# Single substitutions in a minibinder against HUB1

The target was the ubiquitin-like modifier HUB1.

Target sequence: MSKEGSSGSSIGEFEEEEEEHLSSPSPSTPEESTMVSMIEVIANDRLGRKVRVKCSPEDTVGDLKKLIAAQTGTDPSKIQLKKWYTIYKDHITLADYEIHDGMSLEMY

Starting binder sequence: SIEELRRIYERVRARPESFSDEELEEIFKRVAEALQEADGEAERFYLRMLRLLRRVLREARRARAAARRASQ

Modelled complex:
């Protein structure tokens, strides 16, 4: 009798990425960006605190860092965002990294 | 180098099942590290590689998790 194979939260973090079925959009239509499609991104700091930020997929990671910094009273230039092995570069957009609504990132 | 990673990327794209999860994770790490150093066309190419690798790894892990559930 098996209910769930995935019970751990540590290793399951990579297996349980919450892009569970949001359509992996074919990148052929920018229509959603013109509909004010805001997303919520969650930044988890090393102290276990979560920062939830409404932003646009067209924002860059640098823009996201500025929003986080404004909300937390910190210096955006000292924020590093990561997911798994990827350290997110400031000039690349959230859309280009396929960061979508509800996705959590690690903040350092 | 980008040429080495490009050849690996093409092999993964063609036959993702021929790679173990650990091999795919190592390739992913190498591409992510290369992306840090890259600009321009190379940067866009590494982004494309990362997208493929993430999807392949996600699918492999789902299949393994499903197999574990089926065997319990």
């Amino acid at each position: 009798m098996s209910k769930e194979g995935s019970s751990g939260s540590s290793i399951g973090e990579f297996e349980e990425e919450e892009e569970e079925h949001l359509s992996s959009p074919s990148p052929s239509t920018p229509e959603e960006s013109t509909m004010v499609s805001m997303i919520e991104v969650i930044a988890n700091d090393r102290l276990g605190r979560k920062v939830r930020v409404k932003c646009s997929p067209e924002d860059t990671v640098g823009d996201l860092k500025k929003l986080i910094a404004a909300q937390t009273g910190t210096d955006p230039s000292k924020i590093q965002l990561k997911k798994w092995y990827t350290i997110y570069k400031d000039h690349i957009t959230l859309a280009d990294y396929e960061i979508h609504d509800g996705m959590s990132l690690e903040m350092y | 180098s980008i040429e080495e990673l490009r050849r690996i990327y093409e092999r993964v794209r063609a036959r993702p099942e021929s790679f173990s999860d650990e091999e795919l994770e190592e390739i992913f790490k190498r591409v992510a590290e290369a992306l840090q150093e890259a600009d321009g066309e190379a940067e866009r190419f590494y982004l494309r590689m990362l997208r493929l690798l993430r999807r392949v790894l996600r699918e492999a892990r789902r299949a393994r998790a499903a197999a574990r559930r089926a065997s319990q």

All structures and effects on binding were computed by a structure prediction model, not measured.

## Variant 1: E43V

Predicted affinity fell sharply with E43V, in the binder's third helix. In the starting design, E43 formed a salt bridge with target K89, hydrogen-bonded to target H91 and lay against H91 and I92 in the same loop. Valine, short and nonpolar, kept only the I92 contact.

The binder shifted, trading the backbone hydrogen bond from its L35 to target K89 for one from its Q36, while its R51 gained a salt bridge with target E98. These new interactions apparently could not replace the glutamate's polar contacts, and the starting design remained the current lead.

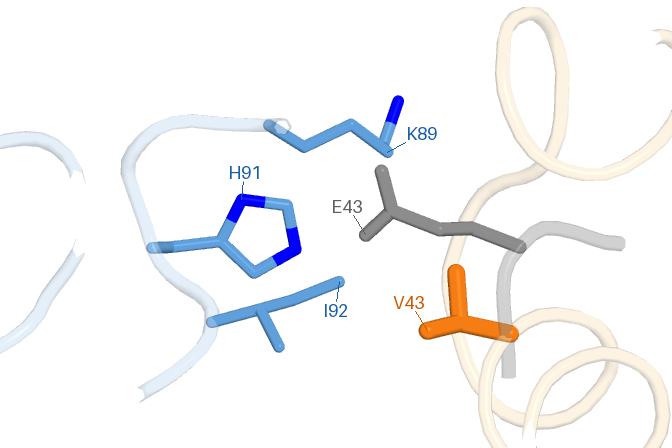
E43V beside target K89, H91 and I92, with the old side chain in gray, the new one in orange and target residues in blue. In every panel, a dashed line is a polar contact in that particular model; the description keeps to bonds found in a majority of the models.

## Variant 2: K29R

K29R, in helix 2, left predicted affinity about where it was. Both lysine and arginine rested against target Y85, although the pose moved and binder L35 no longer packed against target K89. The two side chains share a long hydrocarbon stem and a positive tip, which may explain why either could lie along the tyrosine ring. The substitution was not kept.

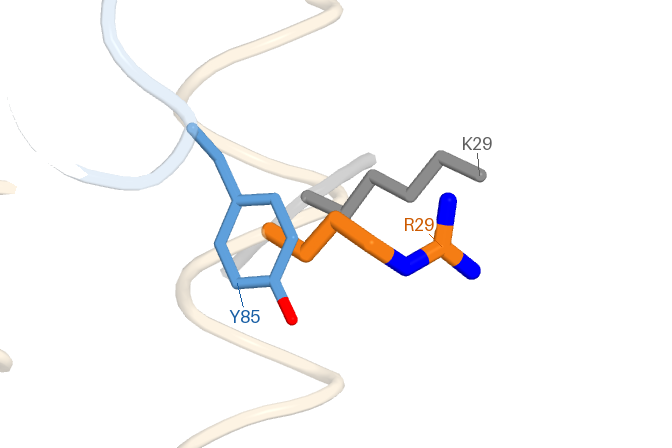
K29R shown with target Y85.

## Variant 3: R58Q

There was no appreciable change in predicted affinity with R58Q. Neither residue at this helix 3 position made a lasting contact with the target. The pose shifted, but the positive charge here seemed dispensable, and the current lead stayed as it was.

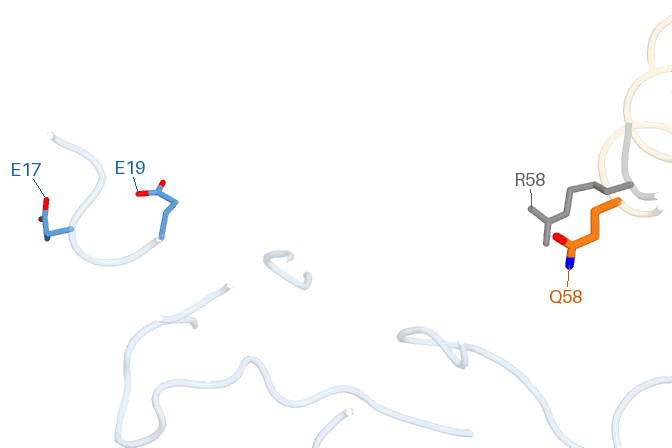
R58Q shown with target E17 and E19.

## Variant 4: D39E

D39E, in the loop between binder helices 2 and 3, was roughly neutral for predicted affinity. It lengthened an acidic side chain by one carbon, and neither version touched the target steadily.

The binder moved and lost two salt bridges, from its R51 to target D96 and from its R54 to target E98. Their loss at no clear cost suggested that these bridges contributed little in the starting design. D39 was retained.

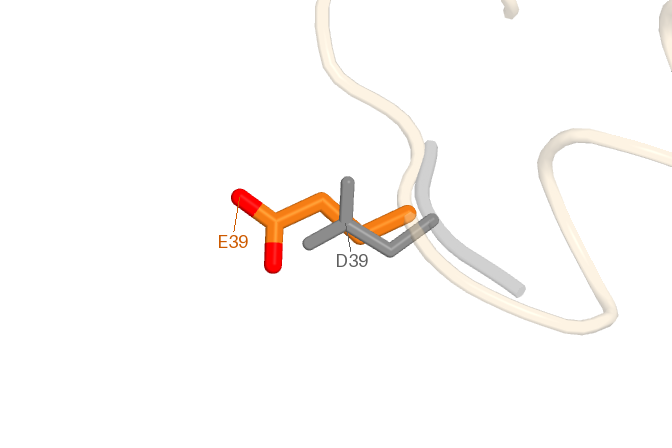
D39E, with no target residue near enough to be drawn.

## Variant 5: A32L

A32L caused a large decrease in predicted affinity. The alanine, in helix 2, had its methyl group against target Y85. Leucine instead met target T86 and Y97, and the binder adopted a different pose. A small side chain probably let the helix sit close to Y85, whereas leucine could be accommodated only by rearranging the interface. The starting design was still the current lead.

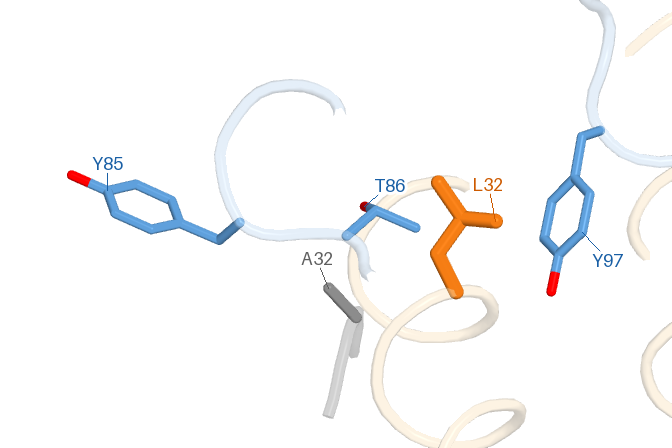
A32L shown with target Y85, T86 and Y97.

## Variant 6: E43A

With E43A, predicted affinity dropped far below that of the current lead. Alanine removed the carboxylate that had paired with target K89 and H91, along with most of the side chain that had lain against target I92. The model could not place this binder reliably, so no new contacts could be assigned. The result was consistent with E43 anchoring the binder on that loop, and the variant was set aside.

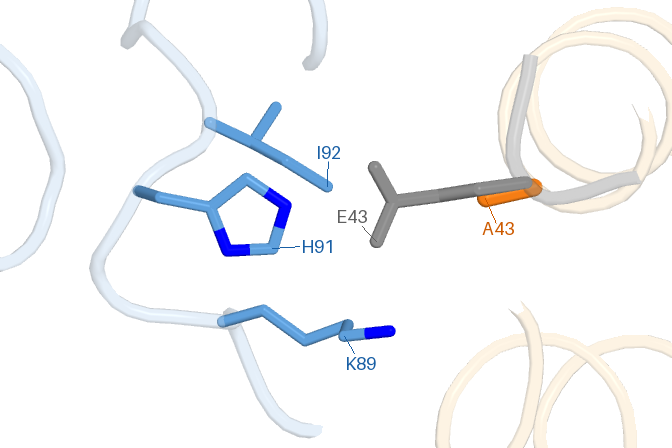
E43A laid onto the current lead's pose, with target K89, H91 and I92.

## Variant 7: R51K

Predicted affinity increased with R51K, in helix 3. Arginine had contacted target D96 and E98, forming both a salt bridge with D96 and a hydrogen bond to its backbone. In the shifted pose, lysine simply rested against E98.

The contacts did not explain the gain, since the visible change was a loss of interactions. One possibility was that the slimmer lysine let the helix settle better while keeping a positive charge by this acidic patch. The R51K variant became the current lead, and later variants carried K51.

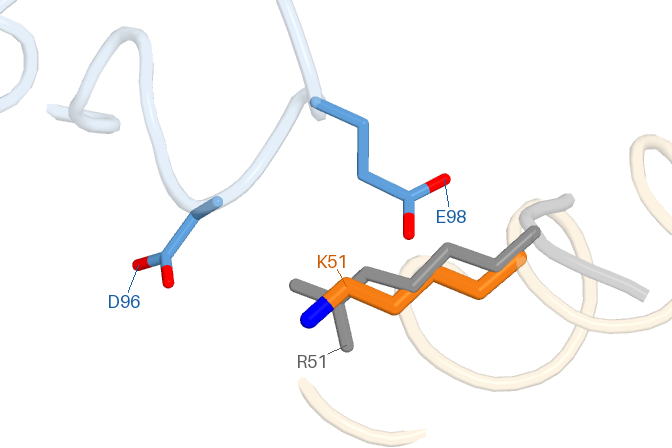
R51K shown with target D96 and E98.

## Variant 8: K29L

K29L lowered predicted affinity by a wide margin. Leucine still touched target Y85, as lysine had, but binder E25, one helical turn away, lost its contact with target W84.

Contact with Y85 alone was evidently not enough. Since arginine had been tolerated here, the position may favor a long, flexible, positively charged side chain over a branched hydrophobic one, though the contacts revealed no partner for that charge. K29 stayed.

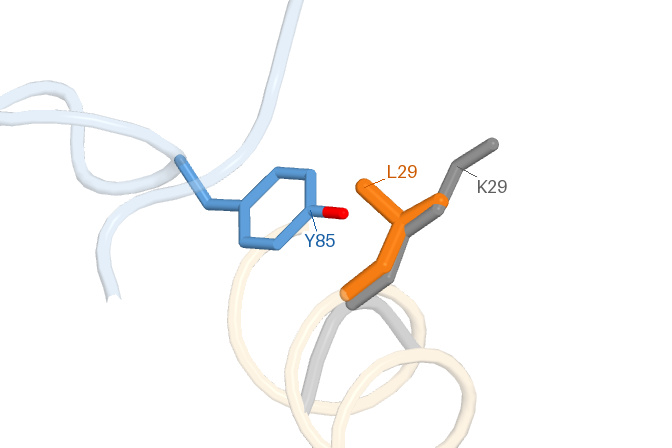
K29L with target Y85, the old binder laid onto the new pose.

## Variant 9: E43Y

A steep decrease in predicted affinity followed E43Y. No dependable binding pose emerged to compare with the glutamate's contacts at target K89, H91 and I92. Tyrosine can form hydrogen bonds and offers a broad surface, but it is bulky and has no negative charge to pair with K89. Taken with valine and alanine, it pointed to a need for the carboxylate itself. The current lead kept E43.

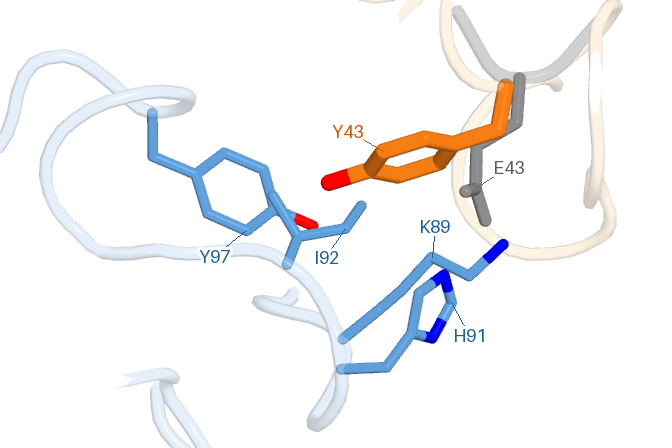
E43Y laid onto the current lead's pose, with target K89, H91, I92 and Y97.

## Variant 10: A32I

A32I greatly reduced predicted affinity. Like leucine, isoleucine exchanged the alanine's contact with target Y85 for contacts with T86 and Y97. As the binder shifted, its E25 came away from target W84, and its F28 from both W84 and Y85. Extra bulk at position 32 seemed to lever helix 2 off this aromatic pair, and the substitution was dropped.

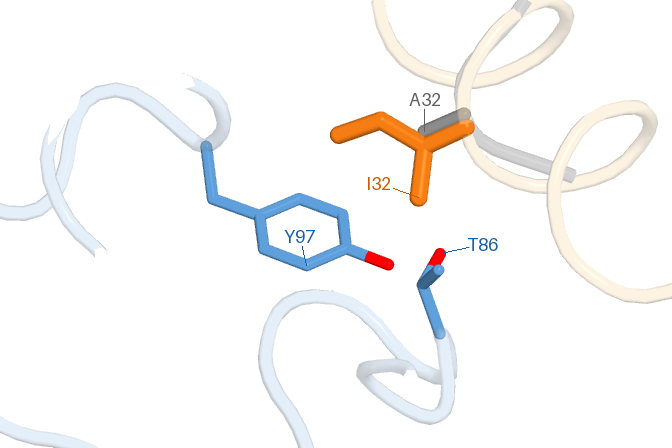
A32I with target T86 and Y97, the old binder laid onto the new pose.

## Variant 11: E25K

Predicted affinity held about level with E25K, a charge reversal in helix 2. The pose moved, yet lysine lay against target W84 just as glutamate had. That contact probably relied on the methylene groups common to both side chains and little on the charge at the end. The current lead was unchanged.

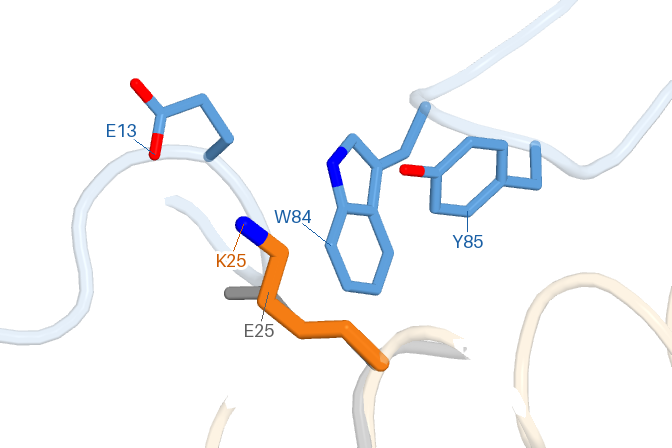
E25K with target E13, W84 and Y85, the old binder laid onto the new pose.

## Variant 12: F28I

F28I, in helix 2, brought a large loss of predicted affinity. Phenylalanine had packed against both target W84 and Y85, while isoleucine only grazed W84. Binder E25 also lost its contact with W84, and binder R54 its salt bridge with target E98. Isoleucine is hydrophobic too, so the reach and flat face of the ring were the likely missing features. F28 was kept.

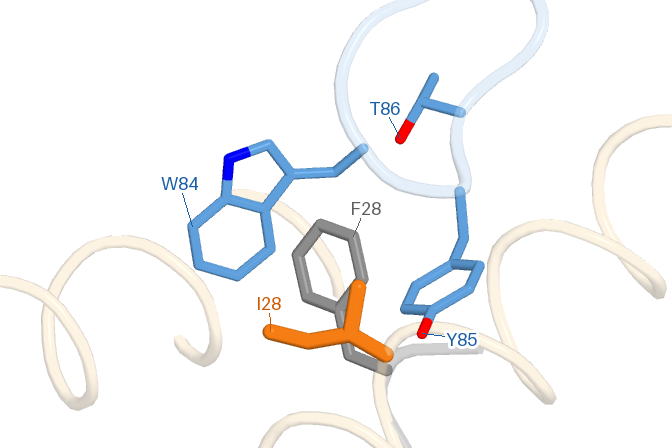
F28I shown with target W84, Y85 and T86.

## Variant 13: L47E

Predicted affinity decreased heavily with L47E. The leucine, one turn along helix 3 from E43, had sat against target I92 and Y97. With glutamate there, the model was unsure where the binder belonged. Pressing a carboxylate onto this largely nonpolar patch would cost it much of its hydration, and nearby target D96 might add repulsion. The variant was not carried forward.

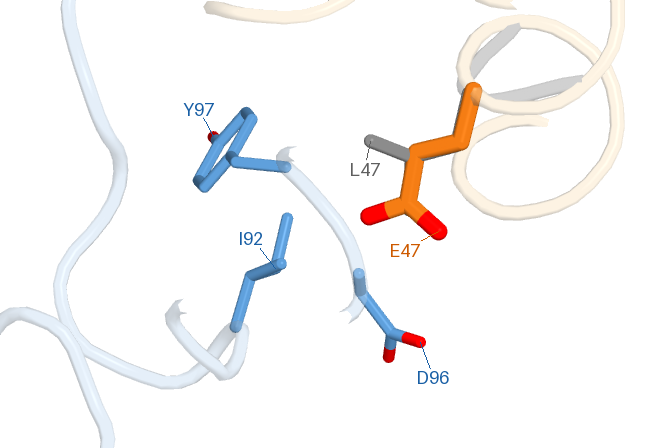
L47E laid onto the current lead's pose, with target I92, D96 and Y97.

## Variant 14: F28R

F28R put predicted affinity far below the current lead's. Arginine made no persistent target contact where phenylalanine had engaged W84 and Y85. The pose shifted, and binder E25 and L57 both parted from target W84. A long charged side chain thus did not stand in for the ring, which may also have held neighboring binder residues against the tryptophan. The substitution was discarded.

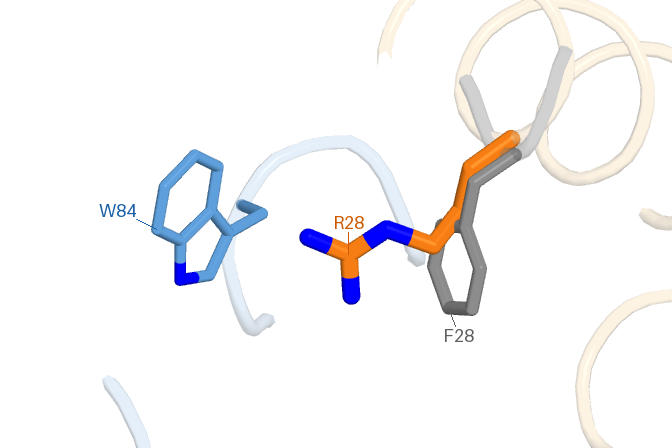
F28R with target W84, the old binder laid onto the new pose.

## Variant 15: D21E

D21E, near the start of helix 2, raised predicted affinity. Neither aspartate nor glutamate was in steady contact with the target, so the contacts offered no explanation. Glutamate generally suits a helix better than aspartate and might have steadied the one carrying F28, K29 and A32, but this was only an inference. The variant, with both D21E and R51K, became the current lead.

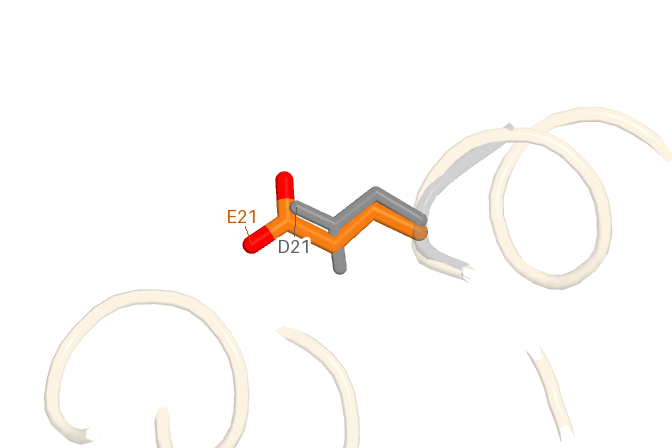
D21E, the old binder laid onto the new pose, with no target residue near enough to be drawn.

## Variant 16: F28I with E21 present

Repeated on the new lead, F28I again cut predicted affinity severely. The phenylalanine's contacts with target W84 and Y85 gave way to a glancing touch, this time on Y85, and binder E25 again lost W84. In neither background did isoleucine engage both rings, which strengthened the case for an aromatic residue here. The current lead stood.

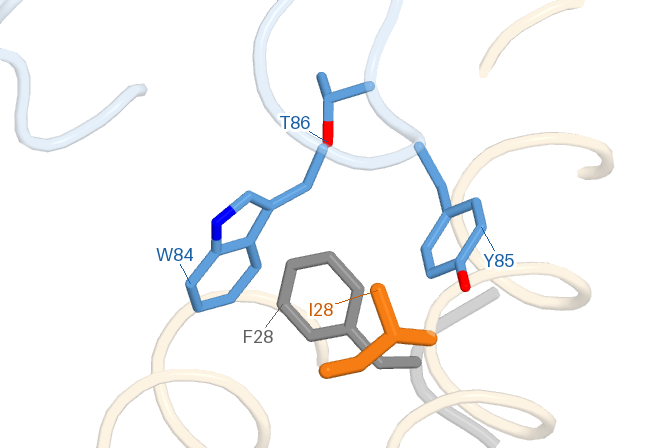
F28I in the binder carrying E21, shown with target W84, Y85 and T86.

## Variant 17: K51L

Predicted affinity was much lower with K51L. Leucine kept the lysine's contact with target E98 and added one with Y97, but the binder shifted. Its L47 left target I92 and met D96, its L35 stopped packing against target K89, and its E25 lost target W84.

Both arginine and lysine had offered a positive charge near the acidic D96 and E98. Leucine could not, and its approach to Y97 may have drawn helix 3 out of position. K51 remained.

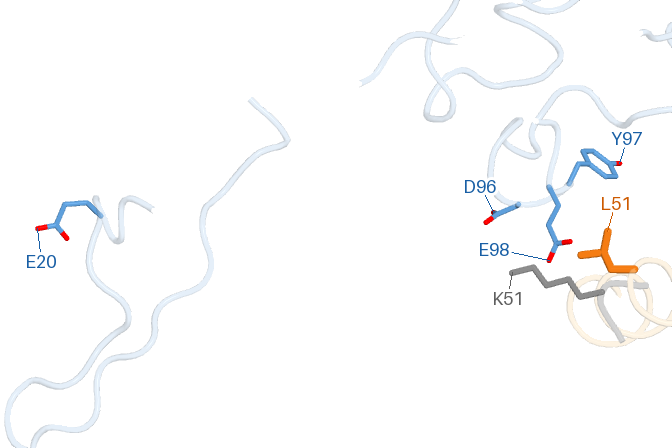
K51L shown with target E20, D96, Y97 and E98.

## Variant 18: R44Q

R44Q, in helix 3, produced a large decrease in predicted affinity. Neither side chain held a stable contact with the target, so local contacts did not account for it. Farther away, the pose shifted and binder E25, F28 and L57 all lost target W84. The arginine may have supported the binder's fold or supplied longer-range attraction to acidic target residues such as D96. The substitution was not adopted.

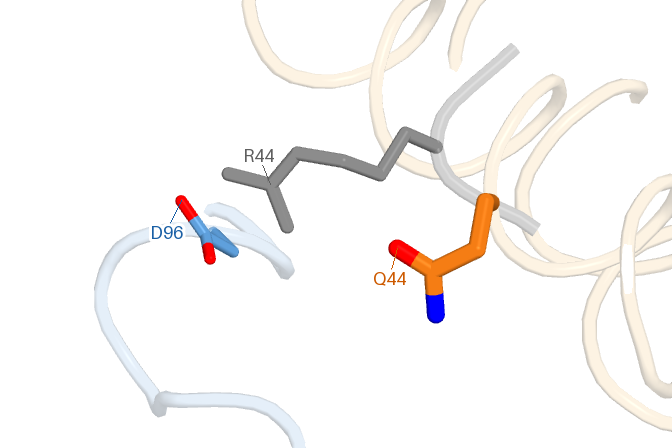
R44Q shown with target D96.

## The final design

The best design in the series was variant 15, carrying D21E and R51K. Its predicted affinity was far higher than that of the starting design, and its interface was modelled with confidence.

Final binder sequence: SIEELRRIYERVRARPESFSEEELEEIFKRVAEALQEADGEAERFYLRMLKLLRRVLREARRARAAARRASQ

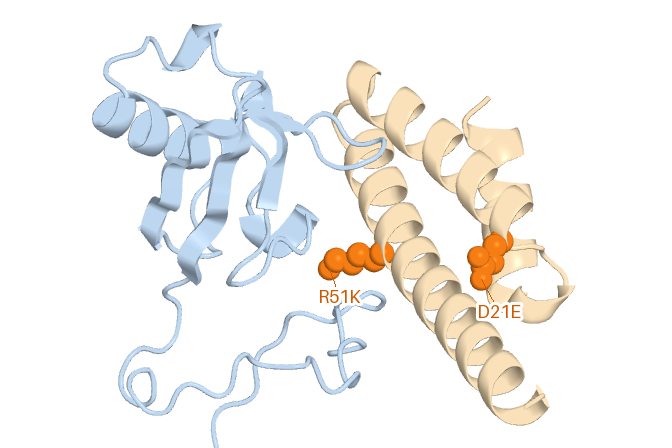
The final complex, with HUB1 in pale blue, the binder in pale orange and the side chains changed by D21E and R51K as orange spheres.

## What HUB1 wanted from a binder

At target W84 and Y85, the predictions favored an aromatic ring at binder position 28, a small residue at 32 and a long basic side chain, lysine or arginine, at 29. Position 25 accepted either glutamate or lysine. At target K89, H91 and I92 they favored glutamate at binder position 43, accompanied by backbone hydrogen bonds from binder L35 and A38 to K89. Target I92 and Y97 were better matched by a nonpolar leucine at 47 than by glutamate. Beside target D96 and E98, lysine was the preferred residue at 51, with binder R54 forming a salt bridge to E98.

The predictions argued against bulk at 32, loss of the ring at 28, uncharged replacements at 43, an acid at 47 and leucine at 29 or 51. Added hydrophobicity did not help where it was tried. Positions without steady target contacts could still matter: the substitutions at 39 and 58 were neutral, but the predictions favored glutamate over aspartate at 21 and, strongly, arginine over glutamine at 44.